Researcher: The target is a helix-turn-helix protein from Pontibacter: MIFVIVSSCSVVKQREELLKALGIKIKEARIAKGLSHVQLASEADIAVSQVWRIETGKVNVTVVTLYAIADALDVSIYELLDSSRRGI

The starting design is an antibody Fv: VH: EVQLLESGGGVVQPGGSLRLSCAASGFIFGFYNMNWVRQAPGRGLEWVSAISRDGSSTYYADSVKGRFTISRDNSKNTLYLQMNSLRAEDTAVYYCAKARRTFTPRSRSYTIGYWGQGTLVTVSS VL: DIVMTQSPLSLPVTPGEPASISCRSSQSLLNSNGNNYLDWYLQKPGQSPQLLIYLASRRASGVPDRFSGSGSGTDFTLKISRVEAEDVGVYYCMQSLQLPLTFGQGTRLEIK

Predicted structure:
């Protein structure tokens, strides 16, 4: 019997890739809507620095914050989470 | 897709009561403030009432204050409007209305994003 | 309460021509965050209102780009660059800055 343990490094890499893909989707949607970092931050009621961290994949955004961002961008949350089209 | 379906409208005599319901689907109901807006026949839009996402705060237009009570049951995805002491001027189509965005303390937008189909309330002798 | 005043109240237009609707508020709708809390709605015949423009100039999802909003403070404009038959209905401005929410009287757009 072979027990294969996926290392914690593999889980961390997976999370980093998901957060980066999400950040790219958010940035693309923001630019398409013509919003600045300041405007998106104001609309989503988060710090401007937090918009920066989210768009660069440096923070694990909460579900509530993600809904606030999707509402501010007037896009479906599913469009932001669809990583199947992600080329990095 | 956001769906809002009002029910409970009908014909009632002055001084009577009605309870309106709005069944919500296609979004996380407990994340959003909700509103009632009415439109008298051939007239414009008038905001009636709002309720916070958790139901802790309620707001009313002066024309209905003390007579109408807004409530919500987040476990049933349902918004309510209890209308008492009805008057002829309350005759209108009543719309259930969803805030465009989730409410946060520093967000100042009360934009209505979605409207139901409306339910007609007629107050007449 | 913030009073909203629209003009004109009736707007007959020829298909393919531009249209413009004015909305004025009794108080500034400009917030310190730089946003103007003014929304535009269209109620087509026999339908519920639908959101067209929010924050004065942002088009809601699915709204054609022939619709545009502009203005700041107390004076706002909705423009339709080329009116189509499907654009008929009543247009309302609404302030979204504070409760009670208040609407303009409506502008009926008709094909002449």
């Amino acid at each position: 019997m072979i027990f294969v343990i996926v290392s914690s490094c593999s889980v961390v890499k997976q999370r980093e890739e998901l957060l980066k893909a999400l950040g790219i989707k958010i940035k693309e949607a923001r630019i398409a809507k013509g919003l600045s970092h300041v405007q998106l931050a104001s609309e989503a009621d988060i710090a401007v620095s937090q918009v920066w961290r989210i768009e660069t994949g440096k923070v694990n955004v909460t579900v509530v914050t993600l809904y606030a961002i999707a509402d501010a961008l007037d896009v479906s949350i599913y469009e932001l989470l669809d990583s199947s089209r992600r080329g990095i | 897709e956001v769906q809002l379906l009002e029910s409970g409208g009908g014909v009632v005599q002055p001084g009577g009561s009605l309870r309106l319901s709005c069944a919500a689907s296609g979004f996380i109901f407990g994340f959003y403030n909700m509103n009632w807006v009415r439109q008298a026949p051939g007239r414009g839009l008038e905001w009636v009432s709002a309720i916070s996402r958790d139901g802790s705060s309620t707001y009313y237009a002066d024309s209905v204050k003390g007579r109408f009570t807004i409530s919500r049951d987040n476990s049933k995805n349902t918004l309510y409007l209890q209308m008492n002491s009805l008057r002829a001027e309350d005759t209108a189509v009543y719309y259930c209305a969803k805030a465009r965005r989730t409410f946060t303390p520093r967000s100042r937008s009360y934009t209505i994003g979605y409207w139901g189909q409306g339910t007609l309330v007629t107050v007449s002798s | 309460d913030i009073v909203m005043t629209q003009s004109p109240l009736s707007l007959p237009v020829t298909p393919g021509e531009p249209a413009s609707i004015s909305c004025r508020s009794s108080q500034s709708l400009l917030n310190s965050n730089g946003n103007n809390y003014l929304d535009w709605y269209l109620q087509k015949p026999g339908q519920s209102p639908q959101l067209l423009i929010y924050l004065a100039s942002r088009r809601a999802s699915g709204v054609p780009d022939r619709f545009s909003g502009s203005g700041s403070g107390t004076d706002f404009t909705l423009k339709i660059s080329r009116v189509e038959a499907e654009d008929v209905g009543v247009y309302y401005c609404m302030q979204s800055l504070q409760l009670p929410l208040t609407f303009g009287q409506g502008t009926r757009l008709e094909i002449k």

How does it sit on the target?

Modeller: Every structure and binding effect here is a model's prediction, with no assay behind it. H: and L: mark the antibody's heavy and light chains, each numbered sequentially; unprefixed residues belong to the target.

CDR-H3 lies across the acidic Glu43, Asp45 and Asp71 and touches Ala68. In CDR-H1, H:Ile28 and H:Phe31 rest against Tyr67, while H:Tyr32 meets Asp71 on the same helix. The light chain reaches Leu35, Ser42, Glu43 and Asp74.

Researcher: H:Tyr32 hydrogen-bonds to Asp71, and H:Arg100 in CDR-H3 bonds to that residue's backbone and salt-bridges Glu43. Would a variant with H:Y32R and H:R100E be expected to bind more weakly or more strongly?

Modeller: More weakly, most likely, and it has no reliable placement. Glutamate may be repelled by Glu43, but either mutation could be responsible.

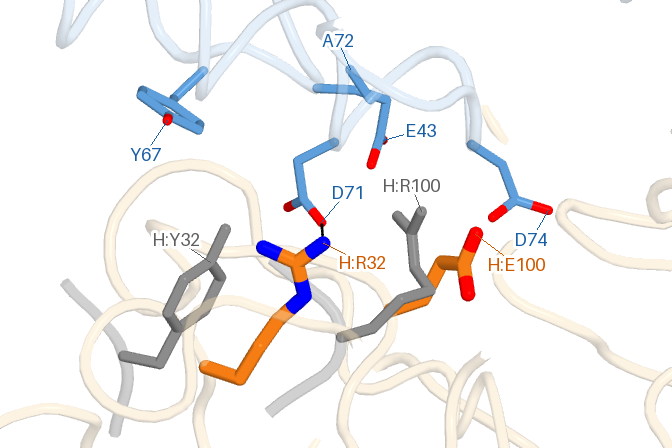
H:R100E and H:Y32R near Glu43 and Asp71, with old side chains gray, new ones orange and target residues blue. Here and below, any dashes link polar atoms that lie close in one sampled model; the discussion ignores those that don't recur across predictions.

Researcher: H:Ser107 in CDR-H3 grazes Glu43 and Asp45. Is H:S107G predicted to give a poorer binder?

Modeller: No, an equivalent one. Glycine still brushes Asp45, so the serine side chain seems to add little here. The starting design remains the parent sequence, which only an improvement replaces.

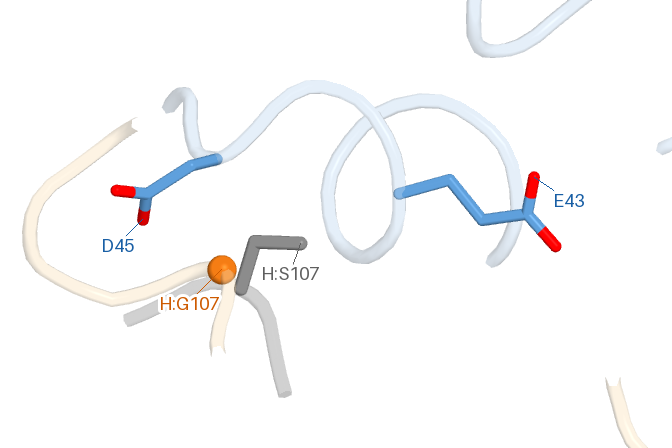
H:S107G beside Glu43 and Asp45.

Researcher: H:Thr102 in CDR-H3 touches Ala68, and its backbone bonds to Asp71. Is H:T102I predicted to strengthen or weaken binding?

Modeller: Predicted to strengthen it. Isoleucine keeps both contacts and adds Tyr67. Replacing a hydroxyl with hydrocarbon probably suits this nonpolar patch of helix. H:T102I joins the parent sequence.

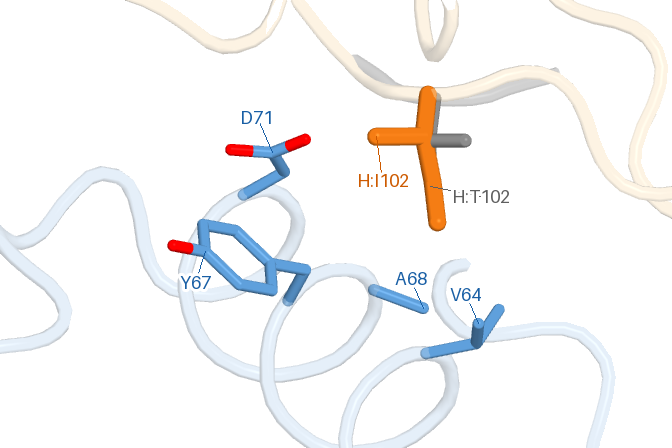
H:T102I with Val64, Tyr67, Ala68 and Asp71.

Researcher: In the same loop, H:Ala99 has no lasting contact, H:Ile102 covers that patch, and H:Thr104 both presses on and hydrogen-bonds to Asp45. Do H:A99N, H:I102L and H:T104S together do anything to predicted binding?

Modeller: Not really, they're neutral and are not kept. Asparagine finds no steady partner and leucine makes isoleucine's contacts. Serine keeps the hydrogen bond without the packing, while H:Arg106 loses its backbone bond to Asp45. Conservative replacements appear tolerable, though their effects could cancel.

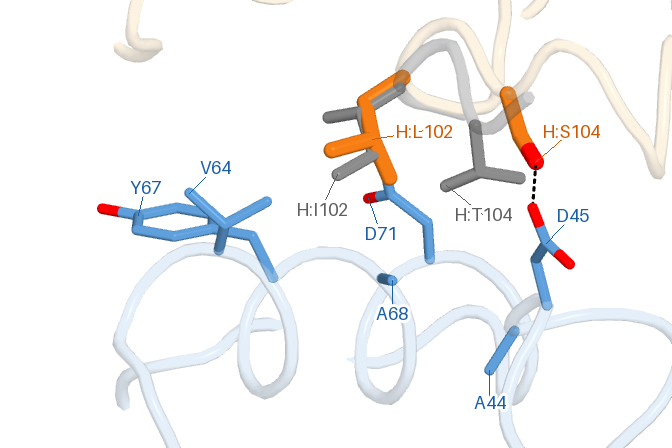
H:I102L and H:T104S with Asp45, Tyr67, Ala68 and Asp71.

Researcher: H:Thr104 holds Asp45, whereas H:Tyr110, further along CDR-H3, has no stable contact. Is modelled binding lower or higher after H:T104Y with H:Y110A?

Modeller: Lower. The new tyrosine lies against Asp45 and Ala68 without the hydrogen bond, alanine stays uninvolved, and L:Arg58 gains contact with Glu43. The lost bond may matter, or H:Tyr110 may support the loop's shape.

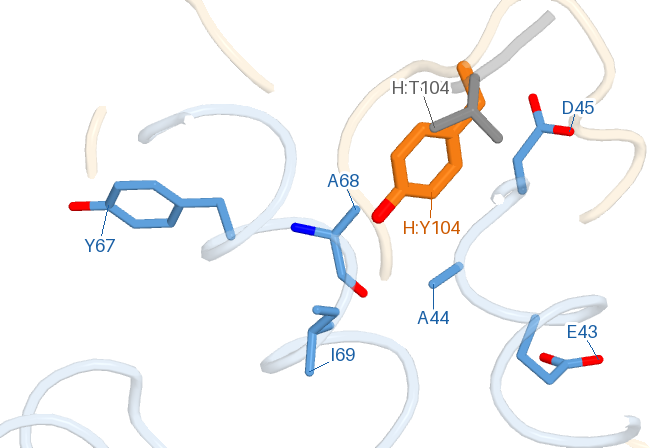
H:T104Y with Asp45, Tyr67 and Ala68.

Researcher: In this parent sequence, H:Arg100 bonds to the backbone of Asp71, and H:Thr104 to Asp45. Would H:R100L with H:T104Y bind more weakly or more strongly?

Modeller: Far more weakly, by prediction, with no dependable bound arrangement. Both side chains that made those bonds are replaced, which plausibly unseats the loop, but the blame cannot be divided.

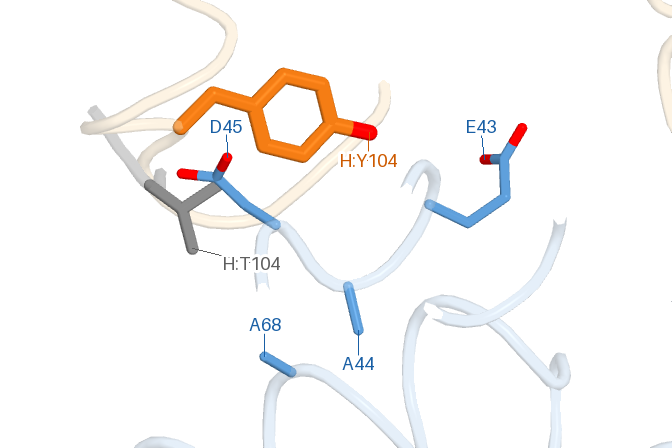
H:T104Y with Glu43, Ala44, Asp45 and Ala68.

Researcher: L:Asn35 in CDR-L1 only skims Ser42. Is the L:N35K variant a poorer binder than the parent sequence?

Modeller: Yes, it is predicted to be poorer. Lysine forms a salt bridge with Glu43, but L:Arg58 comes away from the target's Leu35. An exposed charge pair may not repay the lost packing and the cost of shedding water.

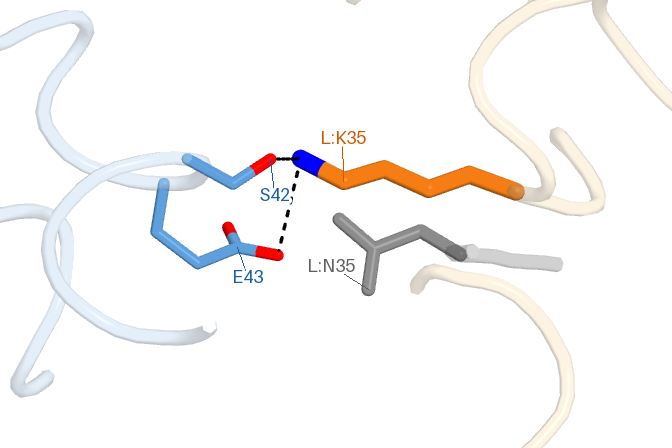
L:N35K beside Ser42 and Glu43.

Researcher: H:Ile102 sits against Tyr67 and Ala68, with its backbone bonded to Asp71. Is H:I102Y predicted to strengthen or weaken binding?

Modeller: Predicted to weaken it. The complex is too uncertain to read contacts from. A large ring with a polar tip may not fit where isoleucine does.

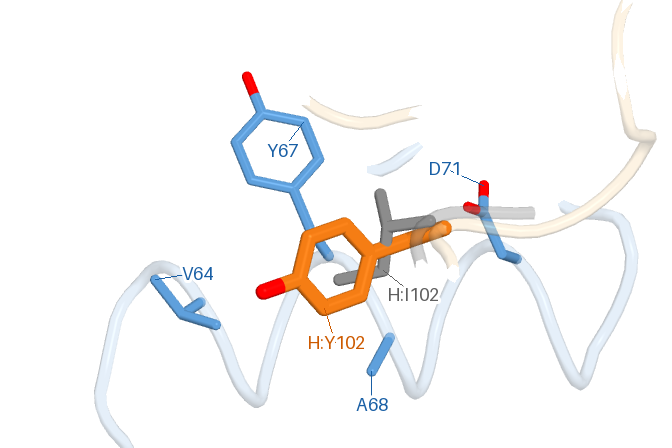
H:I102Y with Val64, Tyr67, Ala68 and Asp71.

Researcher: H:Arg106 in CDR-H3 lies along Asp45 and bonds to it through its own backbone. Does H:R106W do anything to binding at all?

Modeller: Yes, it greatly weakens predicted binding, leaving no trustworthy pose. A flexible, positive side chain probably suits this acidic target loop much better than a bulky, neutral ring.

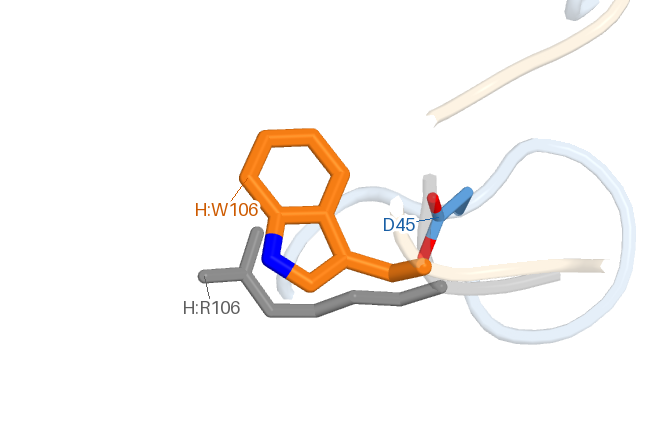
H:R106W beside Asp45.

Researcher: H:Tyr32 and H:Arg100 both hydrogen-bond to Asp71, the latter to its backbone. Is computed binding lower or higher after H:Y32R with H:R100K?

Modeller: Much lower, and the placement is uncertain. Keeping position 100 positive does not rescue a variant carrying H:Y32R. That suggests the tyrosine matters, although neither variant changes it alone.

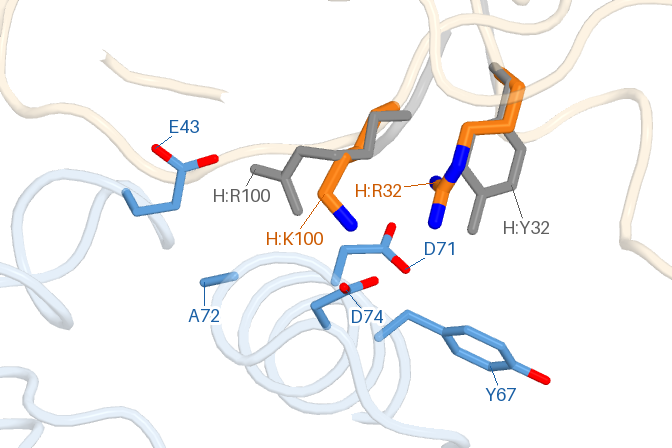
H:Y32R and H:R100K, laid onto the earlier design's pose, near Glu43, Asp71 and Asp74.

Researcher: In CDR-H3, H:Arg101 bonds to the backbone of Glu43 and touches Asp71, while H:Gly113 has no regular partner. L:Ala60 in CDR-L2 just reaches Asp74. Would a variant with H:R101K, H:G113K and L:A60I be expected to bind more weakly or more strongly?

Modeller: More strongly, most likely, and all three enter the parent sequence. H:Lys101 keeps arginine's contacts, H:Lys113 salt-bridges Asp74, and L:Ile60 remains marginal. Nearby, L:Ser61 gains hydrogen bonds to Lys33 and Asp74. Engaging Asp74 may help, but this variant cannot assign credit.

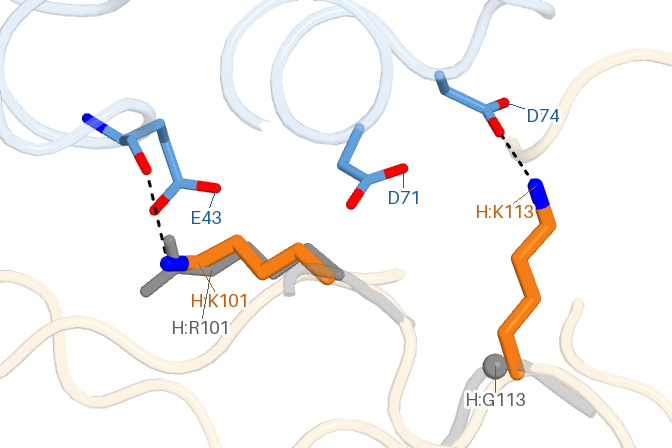
H:R101K and H:G113K with Glu43, Asp71 and Asp74.

Researcher: H:Ile102 now contacts Tyr67 and Asp71, the framework residue L:Tyr54 leans on Asp74, and L:Ser61 bonds to Lys33 and Asp74. Do H:I102L, L:Y54R and L:S61G together make a poorer binder?

Modeller: Yes, a poorer one in the prediction. Leucine touches Tyr67, Ala68 and Asp71. L:Arg54 salt-bridges Glu43 and Asp74 and bonds to the backbone of Ala72, while glycine merely brushes Lys33. H:Arg100 gains a bridge to Asp74 as H:Lys113 loses its own, so the positive side chains may be competing.

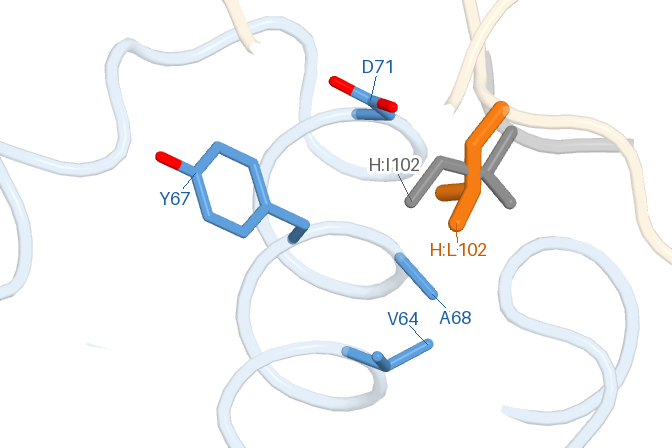
H:I102L with Val64, Tyr67, Ala68 and Asp71.

Researcher: Back in the parent sequence, H:Ile102 has its Tyr67 contact and backbone bond to Asp71. Is H:I102V predicted to strengthen or weaken binding?

Modeller: Neither; predicted binding stays about the same. Valine preserves both, and H:Phe31 picks up Val64. A smaller aliphatic side chain seems sufficient, though isoleucine stays.

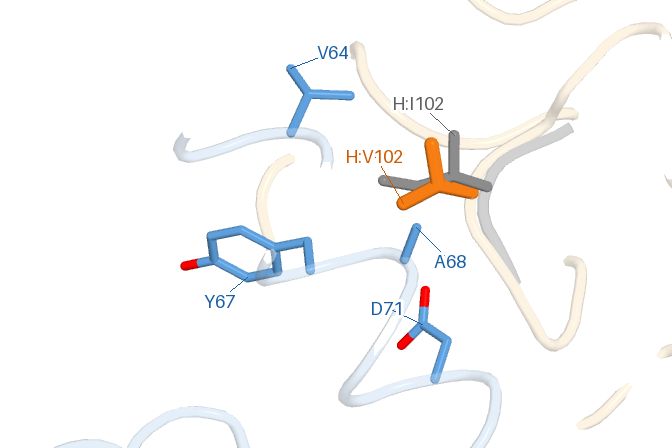
H:I102V with Val64, Tyr67, Ala68 and Asp71.

Researcher: Next to that isoleucine, H:Lys101 meets Asp71 and the backbone of Glu43. Does H:K101R with H:I102V do anything to binding?

Modeller: Yes, it is predicted to weaken it. Arginine keeps those contacts and adds packing against Glu43, valine shifts from Tyr67 to Ala68, and H:Phe31 reaches Val63. However, H:Ser107 loses the bonds it makes in this parent sequence to the backbones of Ser42 and Glu43. Since valine alone is neutral, arginine is implicated, perhaps because its broader tip displaces the loop.

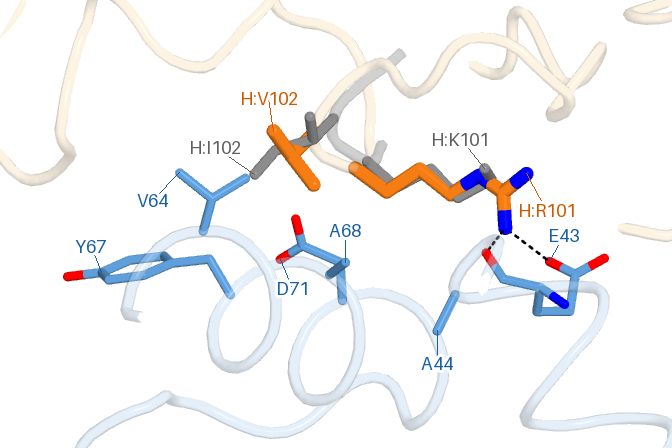
H:I102V and H:K101R with Glu43, Tyr67, Ala68 and Asp71.

Researcher: H:Arg100 currently salt-bridges Glu43 and bonds to the backbone of Asp71. Is predicted binding lower or higher after H:R100N?

Modeller: Lower. Asparagine scarcely reaches Asp71, and H:Ser107 loses the same bonds, although L:Arg58 gains a bridge to Glu43. This single mutation shows that the arginine contributes, probably through both reach and charge.

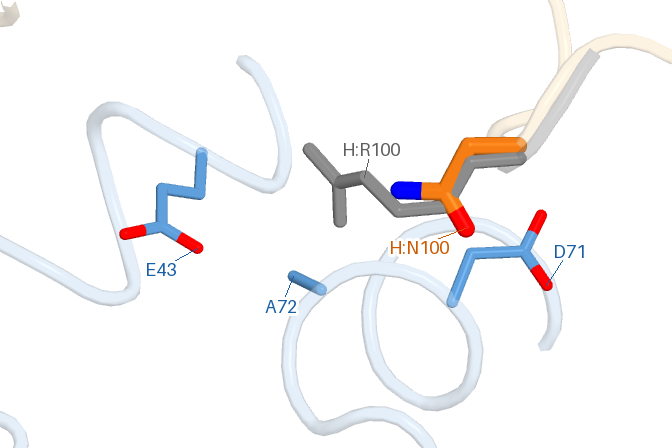
H:R100N with Glu43, Asp71 and Ala72.

Researcher: L:Ser61 in CDR-L2 bonds to Lys33 and Asp74 through its hydroxyl, and to Asp74 through its backbone. Would L:S61G alone bind more weakly or more strongly?

Modeller: Probably neither; the predictions are roughly equal, and serine stays. Only the backbone bond survives, so the hydroxyl appears dispensable. This makes L:Y54R the likeliest liability in the earlier variant containing both, though it is never isolated.

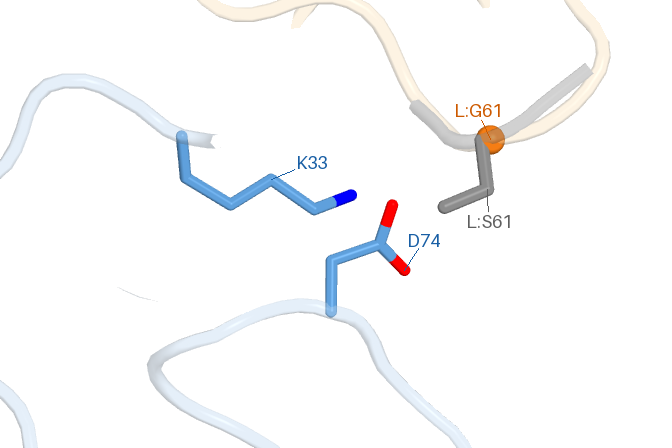
L:S61G beside Lys33 and Asp74.

Researcher: H:Arg53 in CDR-H2 has no persistent contact, and L:Asn35 lightly touches Ser42 and Glu43. Is the variant with H:R53N and L:N35F a poorer binder?

Modeller: No, it is predicted to be better, and both mutations are kept. H:Asn53 stays uninvolved, while phenylalanine lies against Gln39 and Glu43. H:Lys101 gains packing and a salt bridge with Glu43, though H:Arg100 and H:Ser107 lose their bonds to the target's backbone. The ring may help by covering the hydrocarbon stems of Gln39 and Glu43, but an indirect contribution from H:R53N remains possible.

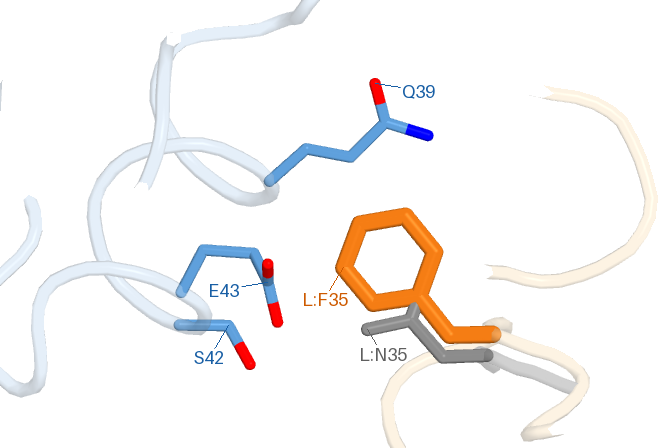
L:N35F with Gln39, Ser42 and Glu43.

Researcher: Which design is best overall?

Modeller: That one, carrying H:R53N, H:R101K, H:T102I, H:G113K, L:N35F and L:A60I. It is predicted to bind far better than the start, with a confidently modelled interface: VH: EVQLLESGGGVVQPGGSLRLSCAASGFIFGFYNMNWVRQAPGRGLEWVSAISNDGSSTYYADSVKGRFTISRDNSKNTLYLQMNSLRAEDTAVYYCAKARKIFTPRSRSYTIKYWGQGTLVTVSS VL: DIVMTQSPLSLPVTPGEPASISCRSSQSLLNSNGFNYLDWYLQKPGQSPQLLIYLASRRISGVPDRFSGSGSGTDFTLKISRVEAEDVGVYYCMQSLQLPLTFGQGTRLEIK

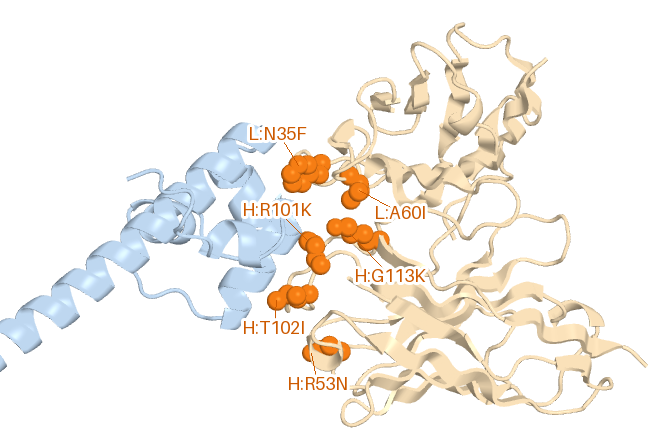
The final complex, with the target pale blue, the binder pale orange and side chains that differ from the start as orange spheres.

Researcher: What does this target want from a binder?

Modeller: The predictions favor a medium aliphatic side chain, isoleucine or valine, at H:102 against Val64, Tyr67 and Ala68, alongside H:Ile28 and H:Phe31. Around that patch they favor particular partners for the acids: H:Arg100 and H:Lys101 at Glu43, H:Arg106 and probably a small hydroxyl residue at H:104 for Asp45, and probably H:Tyr32 at Asp71. Lysine at H:113 for Asp74 and phenylalanine at L:35 over Gln39 and Glu43 also look useful, though each is supported only in combination. The serine side chains at H:107 and L:61 seem optional in the designs where they are removed.

The predictions disfavor large aromatics at H:102 and H:106, shortening H:Arg100, and adding positive charge indiscriminately. Even on this acidic surface, a variant can gain a salt bridge and still be predicted to bind more weakly.